User: A phenylalanine sits among charged and polar neighbours on a mostly helical face of the target, a bacterial DUF86 domain-containing protein. What suits this site in an antibody Fv?

Target: MRTDRLYLADITEAAEDIQRFIGTTTENEFVGHDMMKSAVLQKLMVIGEAASRISAELTARHPEIPWRDIAGFRNIAVHAYFSVDWRIVWATATKDVPALAEQILALQH

Starting Fv: VH: EVQLVESGGGLVQPGGSLRLSCAASGFLFRLYGMHWVRQAPGKGLEWVASINFLINKKYYADSVKGRFTISADTSKNTAYLQMNSLRAEDTAVYYCARALEIDVDDYNALGYWGQGTLVTVSS VL: DIQMTQSPSSLSASVGDRVTITCRASQSISNYLAWYQQKPGKAPKLLIYSASSLQSGVPSRFSGSRSGTDFTLTISSLQPEDFATYYCQQYYSPKYTFGQGTKVEIK

In silico complex, binder last:
């Protein structure tokens, strides 16, 4: 069984992977880049799944972190791949994920 | 905690325009659908417009189509309702509401509501 | 559009009473129906979604059920804070529609 510490690490590692995959890519390049889009979605799914497995004790201690929203990232990947607005996926990956990863990293130390 | 705060209501003459704002906090704004629902004085609830950011779709009630425009600035966590060619029958309290769940489908209950802003259309 | 016919339009009840409100859809809407409570001067509050699922924080005396296109909200033992107006709403279509409301009054 994984502990909260390991789930938090899974989140921050997946967030770093997204940043590495994107690199210096622009939004317009991302929207036309099928392999990169798939890789980013897979990491959003990892982040959402790991967040959903964080204990109620930890989530109660840190209500400033939107745990339910983070867990919902897997819905982007699962339910709407062909119907999703890829510019929203881009904003999630480049803005929301780094900000949330900073908050999550602070919990590990 | 989810908070929705409407603003921009007021008194306006028929044929005039008004823009309502819905400032959102406590959740990741671009992941949830946003909706406008109105209630005329002493009357029931009437859905007005919806925006689903994840699939980039907007929906309007027939009574406002062509006159009202729903939009948002996701960098400011704010949804808008631009109301043009206002009529007396548009007089109502206007609520913004957030979808209950993160879902890319249009099938969503209205989980969270603001306190409303009054729009009065009168000469 | 999908019409939602709600009945009764009003009712009077005492604390402790079992209260039943019905809502009929003009076509099949599966289980895509919600119930809202609204107190005077306040925004609506979600009680029930998916016809029978209780929203978080809503007391267990509230329940919802479906039979075909007929939907029922039940309050098993009415409390003083339950005197309000109740609305059903379909969300099967992106063009949402509400019932006309049921006012539950003290008596």
């Amino acid at each position: 069984m994984r502990t909260d510490r390991l789930y938090l690490a899974d989140i921050t590692e997946a967030a770093e992977d997204i940043q590495r995959f994107i690199g210096t890519t622009t939004e317009n390049e991302f929207v036309g880049h099928d392999m990169m889009k798939s890789a980013v979605l897979q990491k959003l799914m990892v982040i959402g799944e790991a967040a959903s497995r964080i204990s109620a004790e930890l989530t109660a201690r840190h209500p400033e972190i939107p745990w339910r929203d983070i867990a919902g990232f897997r819905n982007i990947a699962v339910h709407a791949y062909f119907s999703v607005d890829w510019r929203i996926v881009w904003a999630t990956a480049t803005k929301d994920v780094p900000a949330l990863a900073e908050q999550i990293l602070a919990l590990q130390h | 905690e989810v908070q929705l705060v409407e603003s921009g209501g007021g008194l306006v003459q028929p044929g005039g325009s008004l823009r309502l704002s819905c400032a959102a906090s406590g959740f990741l704004f671009r992941l949830y659908g946003m909706h406008w629902v109105r209630q005329a004085p002493g009357k029931g609830l009437e859905w007005v417009a919806s925006i689903n950011f994840l699939i980039n779709k907007k929906y309007y009630a027939d009574s406002v189509k062509g006159r009202f425009t729903i939009s948002a600035d996701t960098s400011k966590n704010t949804a808008y309702l631009q109301m043009n060619s206002l009529r007396a029958e548009d007089t109502a309290v206007y609520y913004c509401a957030r979808a209950l769940e993160i879902d890319v489908d249009d099938y969503n209950a209205l989980g969270y509501w603001g306190q409303g802003t009054l729009v009065t259309v009168s000469s | 559009d999908i019409q939602m016919t709600q009945s009764p339009s009003s009712l009077s009840a005492s604390v402790g009473d079992r209260v039943t409100i019905t809502c009929r859809a003009s076509q099949s809407i599966s289980n895509y129906l919600a119930w809202y409570q609204q107190k005077p001067g306040k925004a609506p509050k979600l009680l029930i979604y998916s016809a029978s699922s209780l929203q978080s924080g809503v007391p267990s005396r509230f329940s919802g059920s479906r039979s075909g296109t007929d939907f029922t909200l039940t309050i098993s033992s009415l409390q003083p804070e339950d005197f309000a107006t109740y609305y059903c709403q379909q969300y099967y279509s992106p063009k949402y529609t509400f019932g006309q409301g049921t006012k539950v009054e003290i008596k």

Advisor: All structures and binding effects here come from computation, not experiment. H: and L: mark the antibody's heavy and light chains, and target residues have no prefix. Numbering runs sequentially along each chain. The template is the best design so far.

User: H:Gly111 in CDR-H3 has no stable contact with the target. What does H:Gly111→Glu do?

Advisor: It is predicted to improve binding and enters the template. The glutamate forms a salt bridge with Arg68. That arginine also lies near the positive H:Arg98, so a negative charge probably suits this spot.

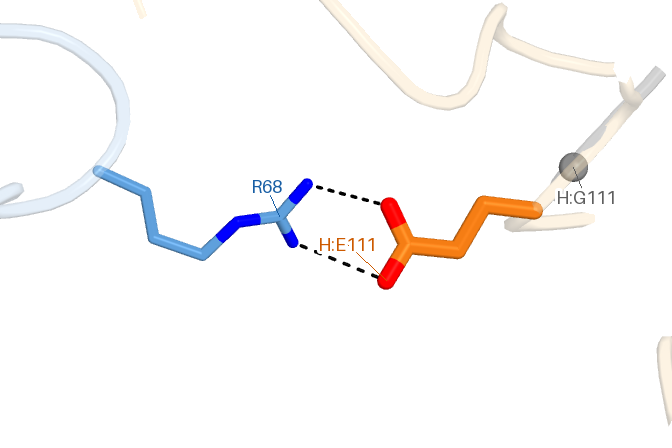
H:Gly111→Glu beside Arg68, with the old side chain gray, the new orange and target residues blue. In every panel, a dashed line is a polar contact in that particular model; the text follows the consensus of the predictions, so the two can differ.

User: What about H:Arg30→Tyr, H:Leu100→Gln and H:Ile102→Pro together?

Advisor: In CDR-H1, H:Arg30 touches Ile88 and Ala91 and pairs with Asp96. In CDR-H3, the H:Leu100 backbone hydrogen-bonds to Arg68, while H:Ile102 touches Asp69 and Gly72 and bonds to Asn75 through its backbone. The combination is predicted to be advantageous and is kept. H:Tyr30 rests against Ile88 and hydrogen-bonds to Thr92 and Asp96, H:Gln100 retains the backbone bond, and H:Pro102 meets Arg68 and Gly72. CDR-H2 contacts shift too, so no single replacement earns the credit.

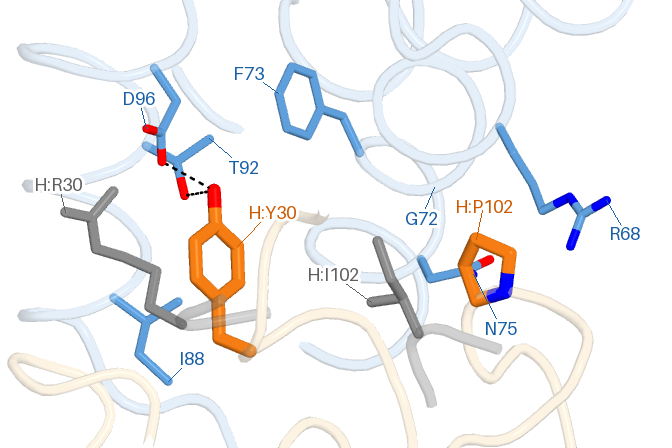
H:Arg30→Tyr and H:Ile102→Pro with Arg68, Gly72, Ile88, Thr92 and Asp96.

User: And H:Pro102→Ile, H:Val104→Asp and H:Glu111→Ala?

Advisor: The proline and glutamate both engage Arg68, whereas H:Val104 currently lacks a steady partner. This design is predicted to be neutral, so the template stands. H:Ile102 touches Arg68 and Asn75. The salt bridge disappears, but H:Asp104 hydrogen-bonds to Asn75 and His79, which may compensate.

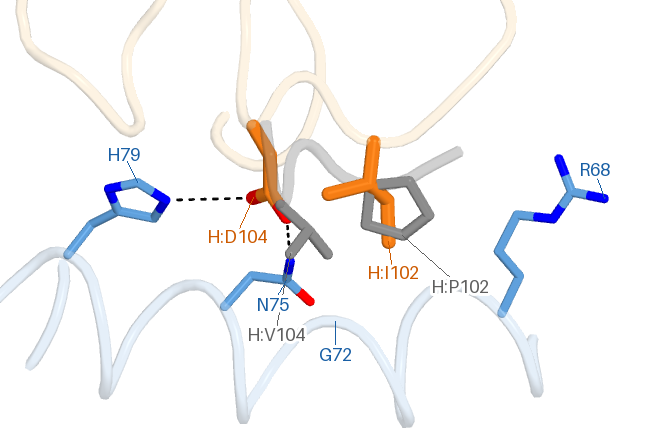
H:Pro102→Ile and H:Val104→Asp with Arg68, Gly72, Asn75 and His79.

User: H:Phe53 in CDR-H2 makes no lasting contact, and H:Asp103 only grazes Asn75 and His79. How do H:Phe53→Pro and H:Asp103→Thr fare?

Advisor: The pair is predicted to be beneficial and carries forward. H:Pro53 gains no partner and H:Thr103 just brushes Asn75, but neighbouring H:Val104 now leans on His79. The benefit may come indirectly, through loop shape.

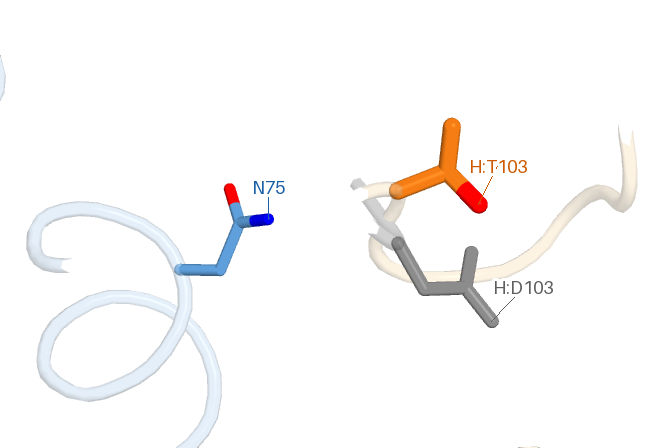
H:Asp103→Thr near Asn75.

User: What of H:Asp106→Phe, at a CDR-H3 position with no regular target contact?

Advisor: It is predicted to be harmless, without a gain, and is not adopted. The phenylalanine finds no partner either, and H:Val104 loses a contact with Asn75.

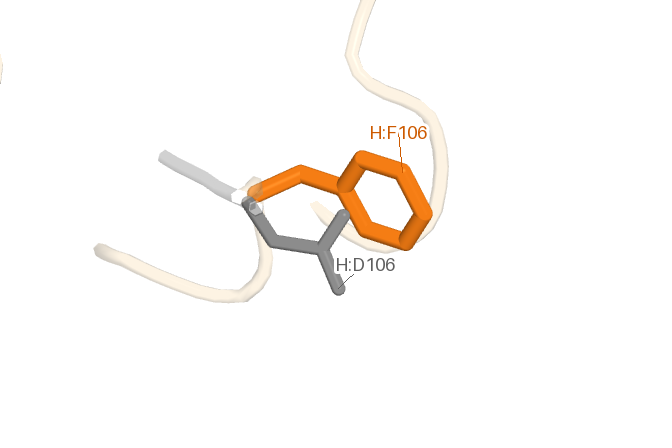
H:Asp106→Phe, with no target residue near enough to draw.

User: Suppose H:Asp106→Phe comes with H:Val104→Thr, H:Tyr107→Lys and, in CDR-L1, L:Tyr32→Glu.

Advisor: Of the old residues, only H:Val104 engages the target, touching Asn75, Val78 and His79, with a backbone hydrogen bond to the histidine. This design is more likely to bind, by the model, and becomes the template. H:Thr104 both touches and hydrogen-bonds to His79, while the others stay out of steady contact. A small polar side chain plausibly suits the histidine, but its contribution is not isolated.

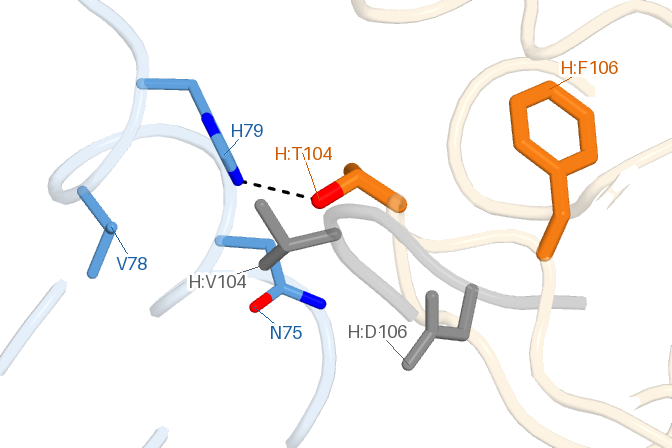
H:Val104→Thr and H:Asp106→Phe with Asn75, Val78 and His79.

User: H:Pro53 now skims Ile88. What happens with H:Pro53→Lys?

Advisor: It is predicted to impair binding, so proline stays. Lysine also only skims Ile88, but H:Tyr32 loses its hydrogen bond to the Asp69 backbone. Proline's rigidity may help position the neighbouring loops.

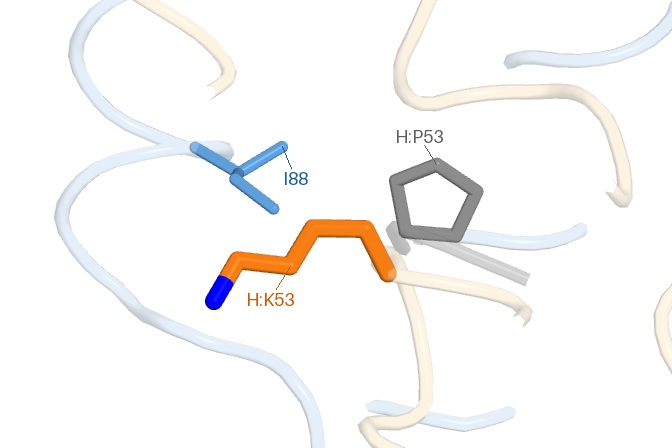
H:Pro53→Lys near Ile88.

User: And H:Phe27→Tyr, where the CDR-H1 ring scarcely reaches Asp69?

Advisor: That is predicted to be tolerated, leaving the template unchanged. Tyrosine makes the same marginal contact, so its hydroxyl appears to add little.

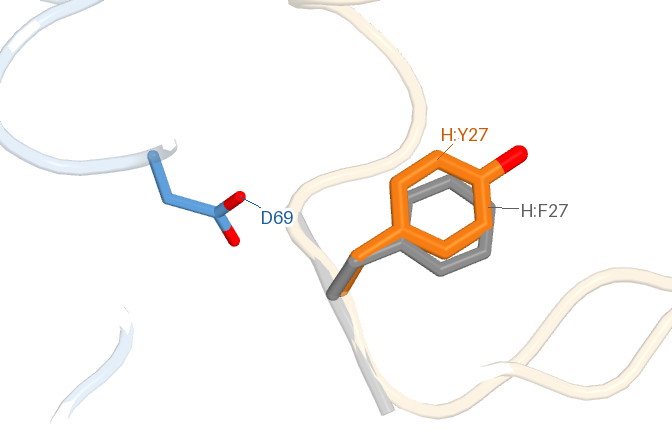
H:Phe27→Tyr near Asp69.

User: How about H:Phe27→Met, H:Tyr30→Arg and H:Pro53→Val?

Advisor: H:Phe27 and H:Pro53 are peripheral, while H:Tyr30 engages Ile88, Thr92 and Asp96. The set is predicted to be severely damaging and is dropped. Arginine keeps those partners, now with a salt bridge to Asp96, methionine grazes Asp69, and valine has no steady contact. These contacts do not explain so large a loss.

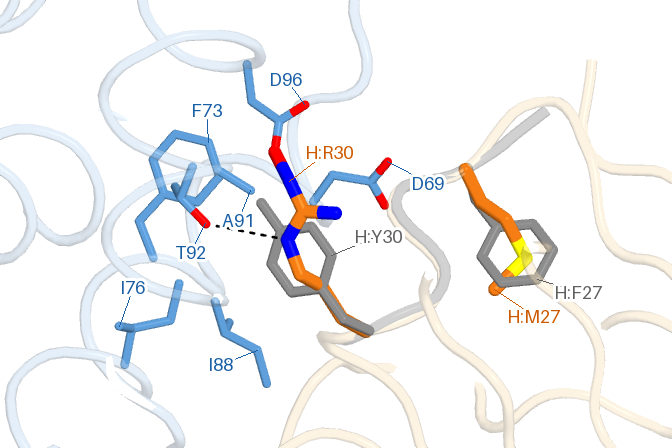
H:Tyr30→Arg and H:Phe27→Met with Asp69, Ile88, Thr92 and Asp96.

User: H:Leu31 in CDR-H1 nestles against Asp69, Gly72, Phe73 and Ile76. What does H:Leu31→Phe do?

Advisor: The design is less likely to bind, by the model, and leucine remains. The ring keeps the other partners but loses Asp69. This largely nonpolar patch probably fits a branched side chain better than a bigger, flat one.

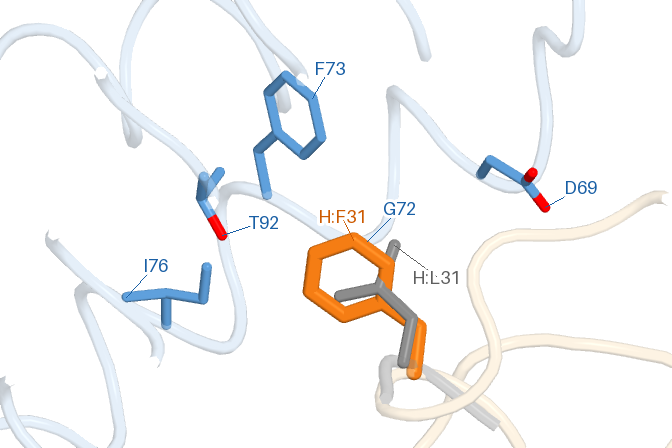
H:Leu31→Phe with Asp69, Gly72, Phe73 and Ile76.

User: What about H:Phe27→Ile, back at that faint Asp69 contact?

Advisor: It is predicted to be harmful and is not kept. Isoleucine lightly brushes Asp69 and Asp96, which explains little. Since tyrosine is tolerated, an aromatic ring here may support the shape of CDR-H1.

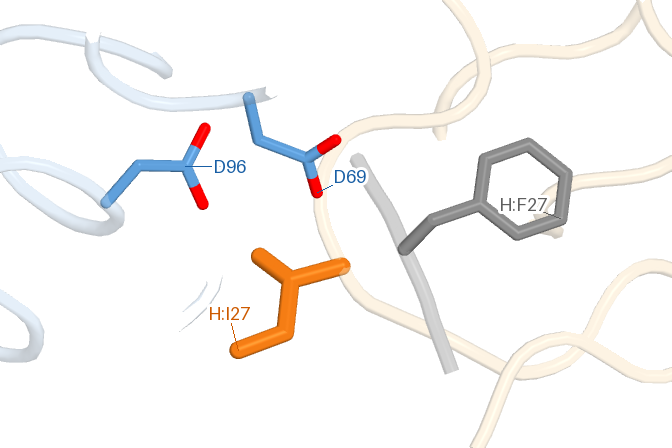
H:Phe27→Ile near Asp69 and Asp96.

User: And H:Leu28→Lys with H:Tyr30→Gly?

Advisor: H:Leu28 lies against Asp69, Phe73 and Asp96, its backbone bonded to Asp69, while H:Tyr30 spans Ile88, Thr92 and Asp96. The pair is predicted to be deleterious, so the template holds. Lysine gains a hydrogen bond to Thr92 and a salt bridge to Asp96 but leaves Phe73, and glycine hardly reaches Ile88. Other contacts shift as well. The new polar bonds apparently cannot repay the lost packing.

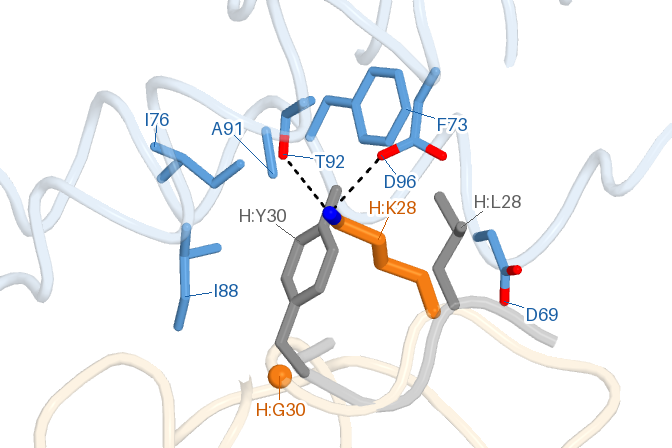
H:Leu28→Lys and H:Tyr30→Gly with Asp69, Phe73, Ile88, Thr92 and Asp96.

User: What follows from H:Phe27→Leu, H:Leu31→Trp, H:Leu54→Phe and H:Glu101→Tyr?

Advisor: H:Leu31 covers the Phe73 patch, and H:Leu54 in CDR-H2 touches Asn75, Ile76 and Val84. H:Phe27 and H:Glu101 only graze Asp69 and Arg68, respectively. The combination is predicted to impair binding greatly and is discarded. The model cannot place the antibody reliably, so new contacts are unknown. Larger rings in place of the leucines may crowd the helix.

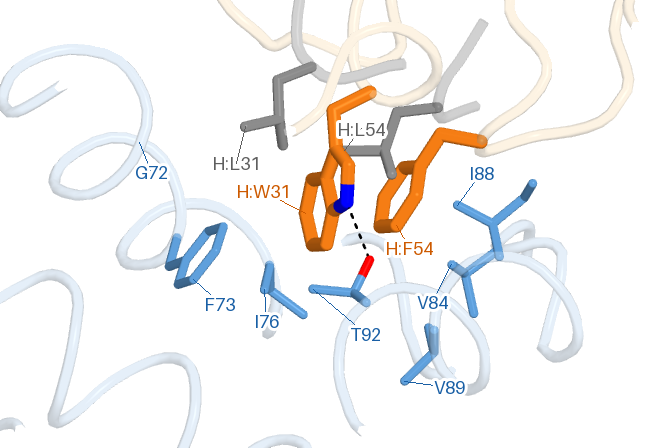
H:Leu54→Phe and H:Leu31→Trp with Gly72, Phe73, Ile76 and Val84.

User: And H:Tyr30→Leu, H:Leu31→Asn, H:Thr104→Phe and H:Glu111→Gln?

Advisor: Their partners in the template include Asp96, Phe73, His79 and Arg68, respectively. This design is far less likely to bind, by the model, and is set aside. No dependable binding arrangement emerges. Giving up hydrogen-bonding groups, a nonpolar side chain and a charge at once probably costs too much.

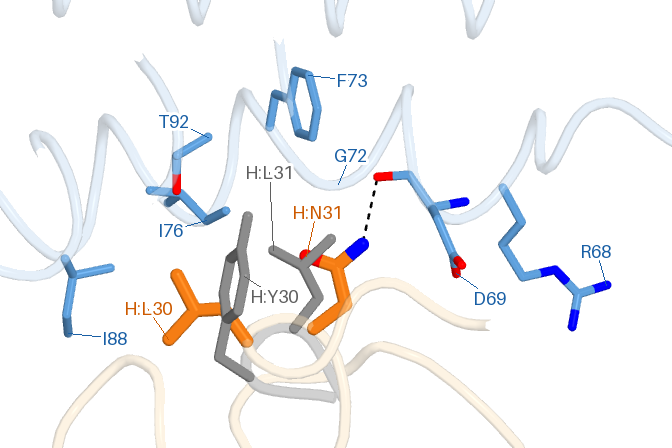
H:Leu31→Asn and H:Tyr30→Leu with Asp69, Phe73, Ile76, Ile88 and Thr92.

User: What about H:Leu31→Pro, H:Tyr32→Arg, H:Leu54→Tyr and H:Pro102→Leu?

Advisor: Both leucines touch Ile76, H:Tyr32 hydrogen-bonds to Asp69, and H:Pro102 sits against Arg68 and Gly72. These replacements are predicted to be highly deleterious and are not retained. The modelled complex is too uncertain to read. Proline might distort CDR-H1, but any of the replacements could contribute.

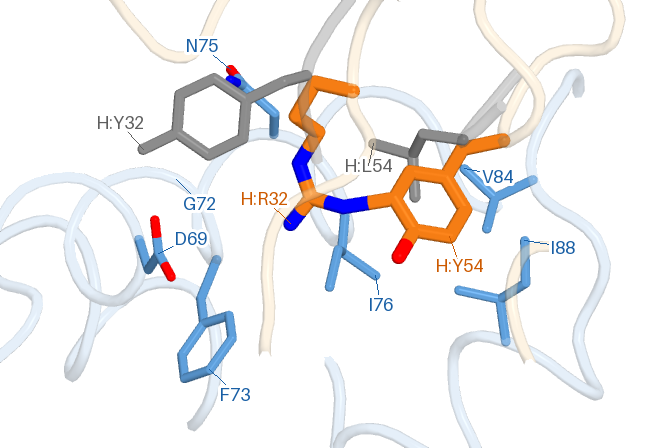
H:Leu54→Tyr and H:Tyr32→Arg, laid onto the template's pose, with Asp69, Asn75, Ile76 and Val84.

User: Which design is best overall?

Advisor: The template that brings in H:Thr104, together with H:Phe106, H:Lys107 and L:Glu32. It also carries H:Tyr30, H:Pro53, H:Gln100, H:Pro102, H:Thr103 and H:Glu111. It is far more likely to bind than the starting Fv, by the model, and its interface is predicted with confidence.

Final Fv: VH: EVQLVESGGGLVQPGGSLRLSCAASGFLFYLYGMHWVRQAPGKGLEWVASINPLINKKYYADSVKGRFTISADTSKNTAYLQMNSLRAEDTAVYYCARAQEPTTDFKNALEYWGQGTLVTVSS VL: DIQMTQSPSSLSASVGDRVTITCRASQSISNELAWYQQKPGKAPKLLIYSASSLQSGVPSRFSGSRSGTDFTLTISSLQPEDFATYYCQQYYSPKYTFGQGTKVEIK

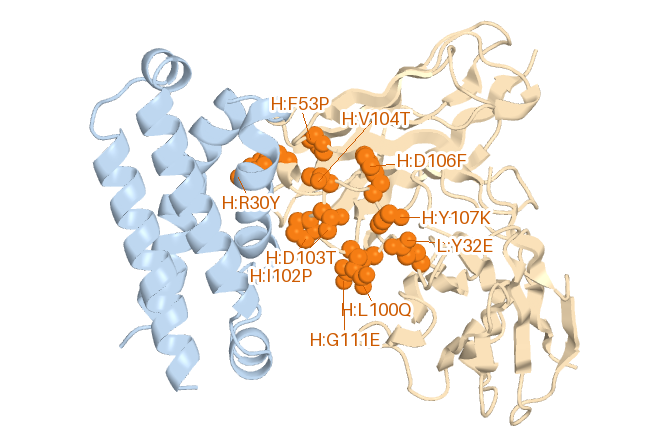
The final complex, with the target pale blue, the binder pale orange and side chains that differ from the start as orange spheres.

User: So what does this target want from a binder?

Advisor: The predictions favor a heavy-chain interface with medium-sized nonpolar side chains, H:Leu28, H:Leu31 and H:Leu54, over Phe73 and Ile76. Around them they favor polar partners: H:Tyr32 for Asp69, H:Tyr30 for Thr92 and Asp96, H:Thr104 for His79, and acidic H:Glu111 for Arg68. Compact H:Pro102 fits against Gly72. Only the glutamate's gain is seen in isolation.

They also favor keeping H:Pro53 and an aromatic ring at H:Phe27, although both scarcely touch the target. They argue against extra bulk at H:Leu31, trading CDR-H1 packing for charge, and disrupting several established contacts at once.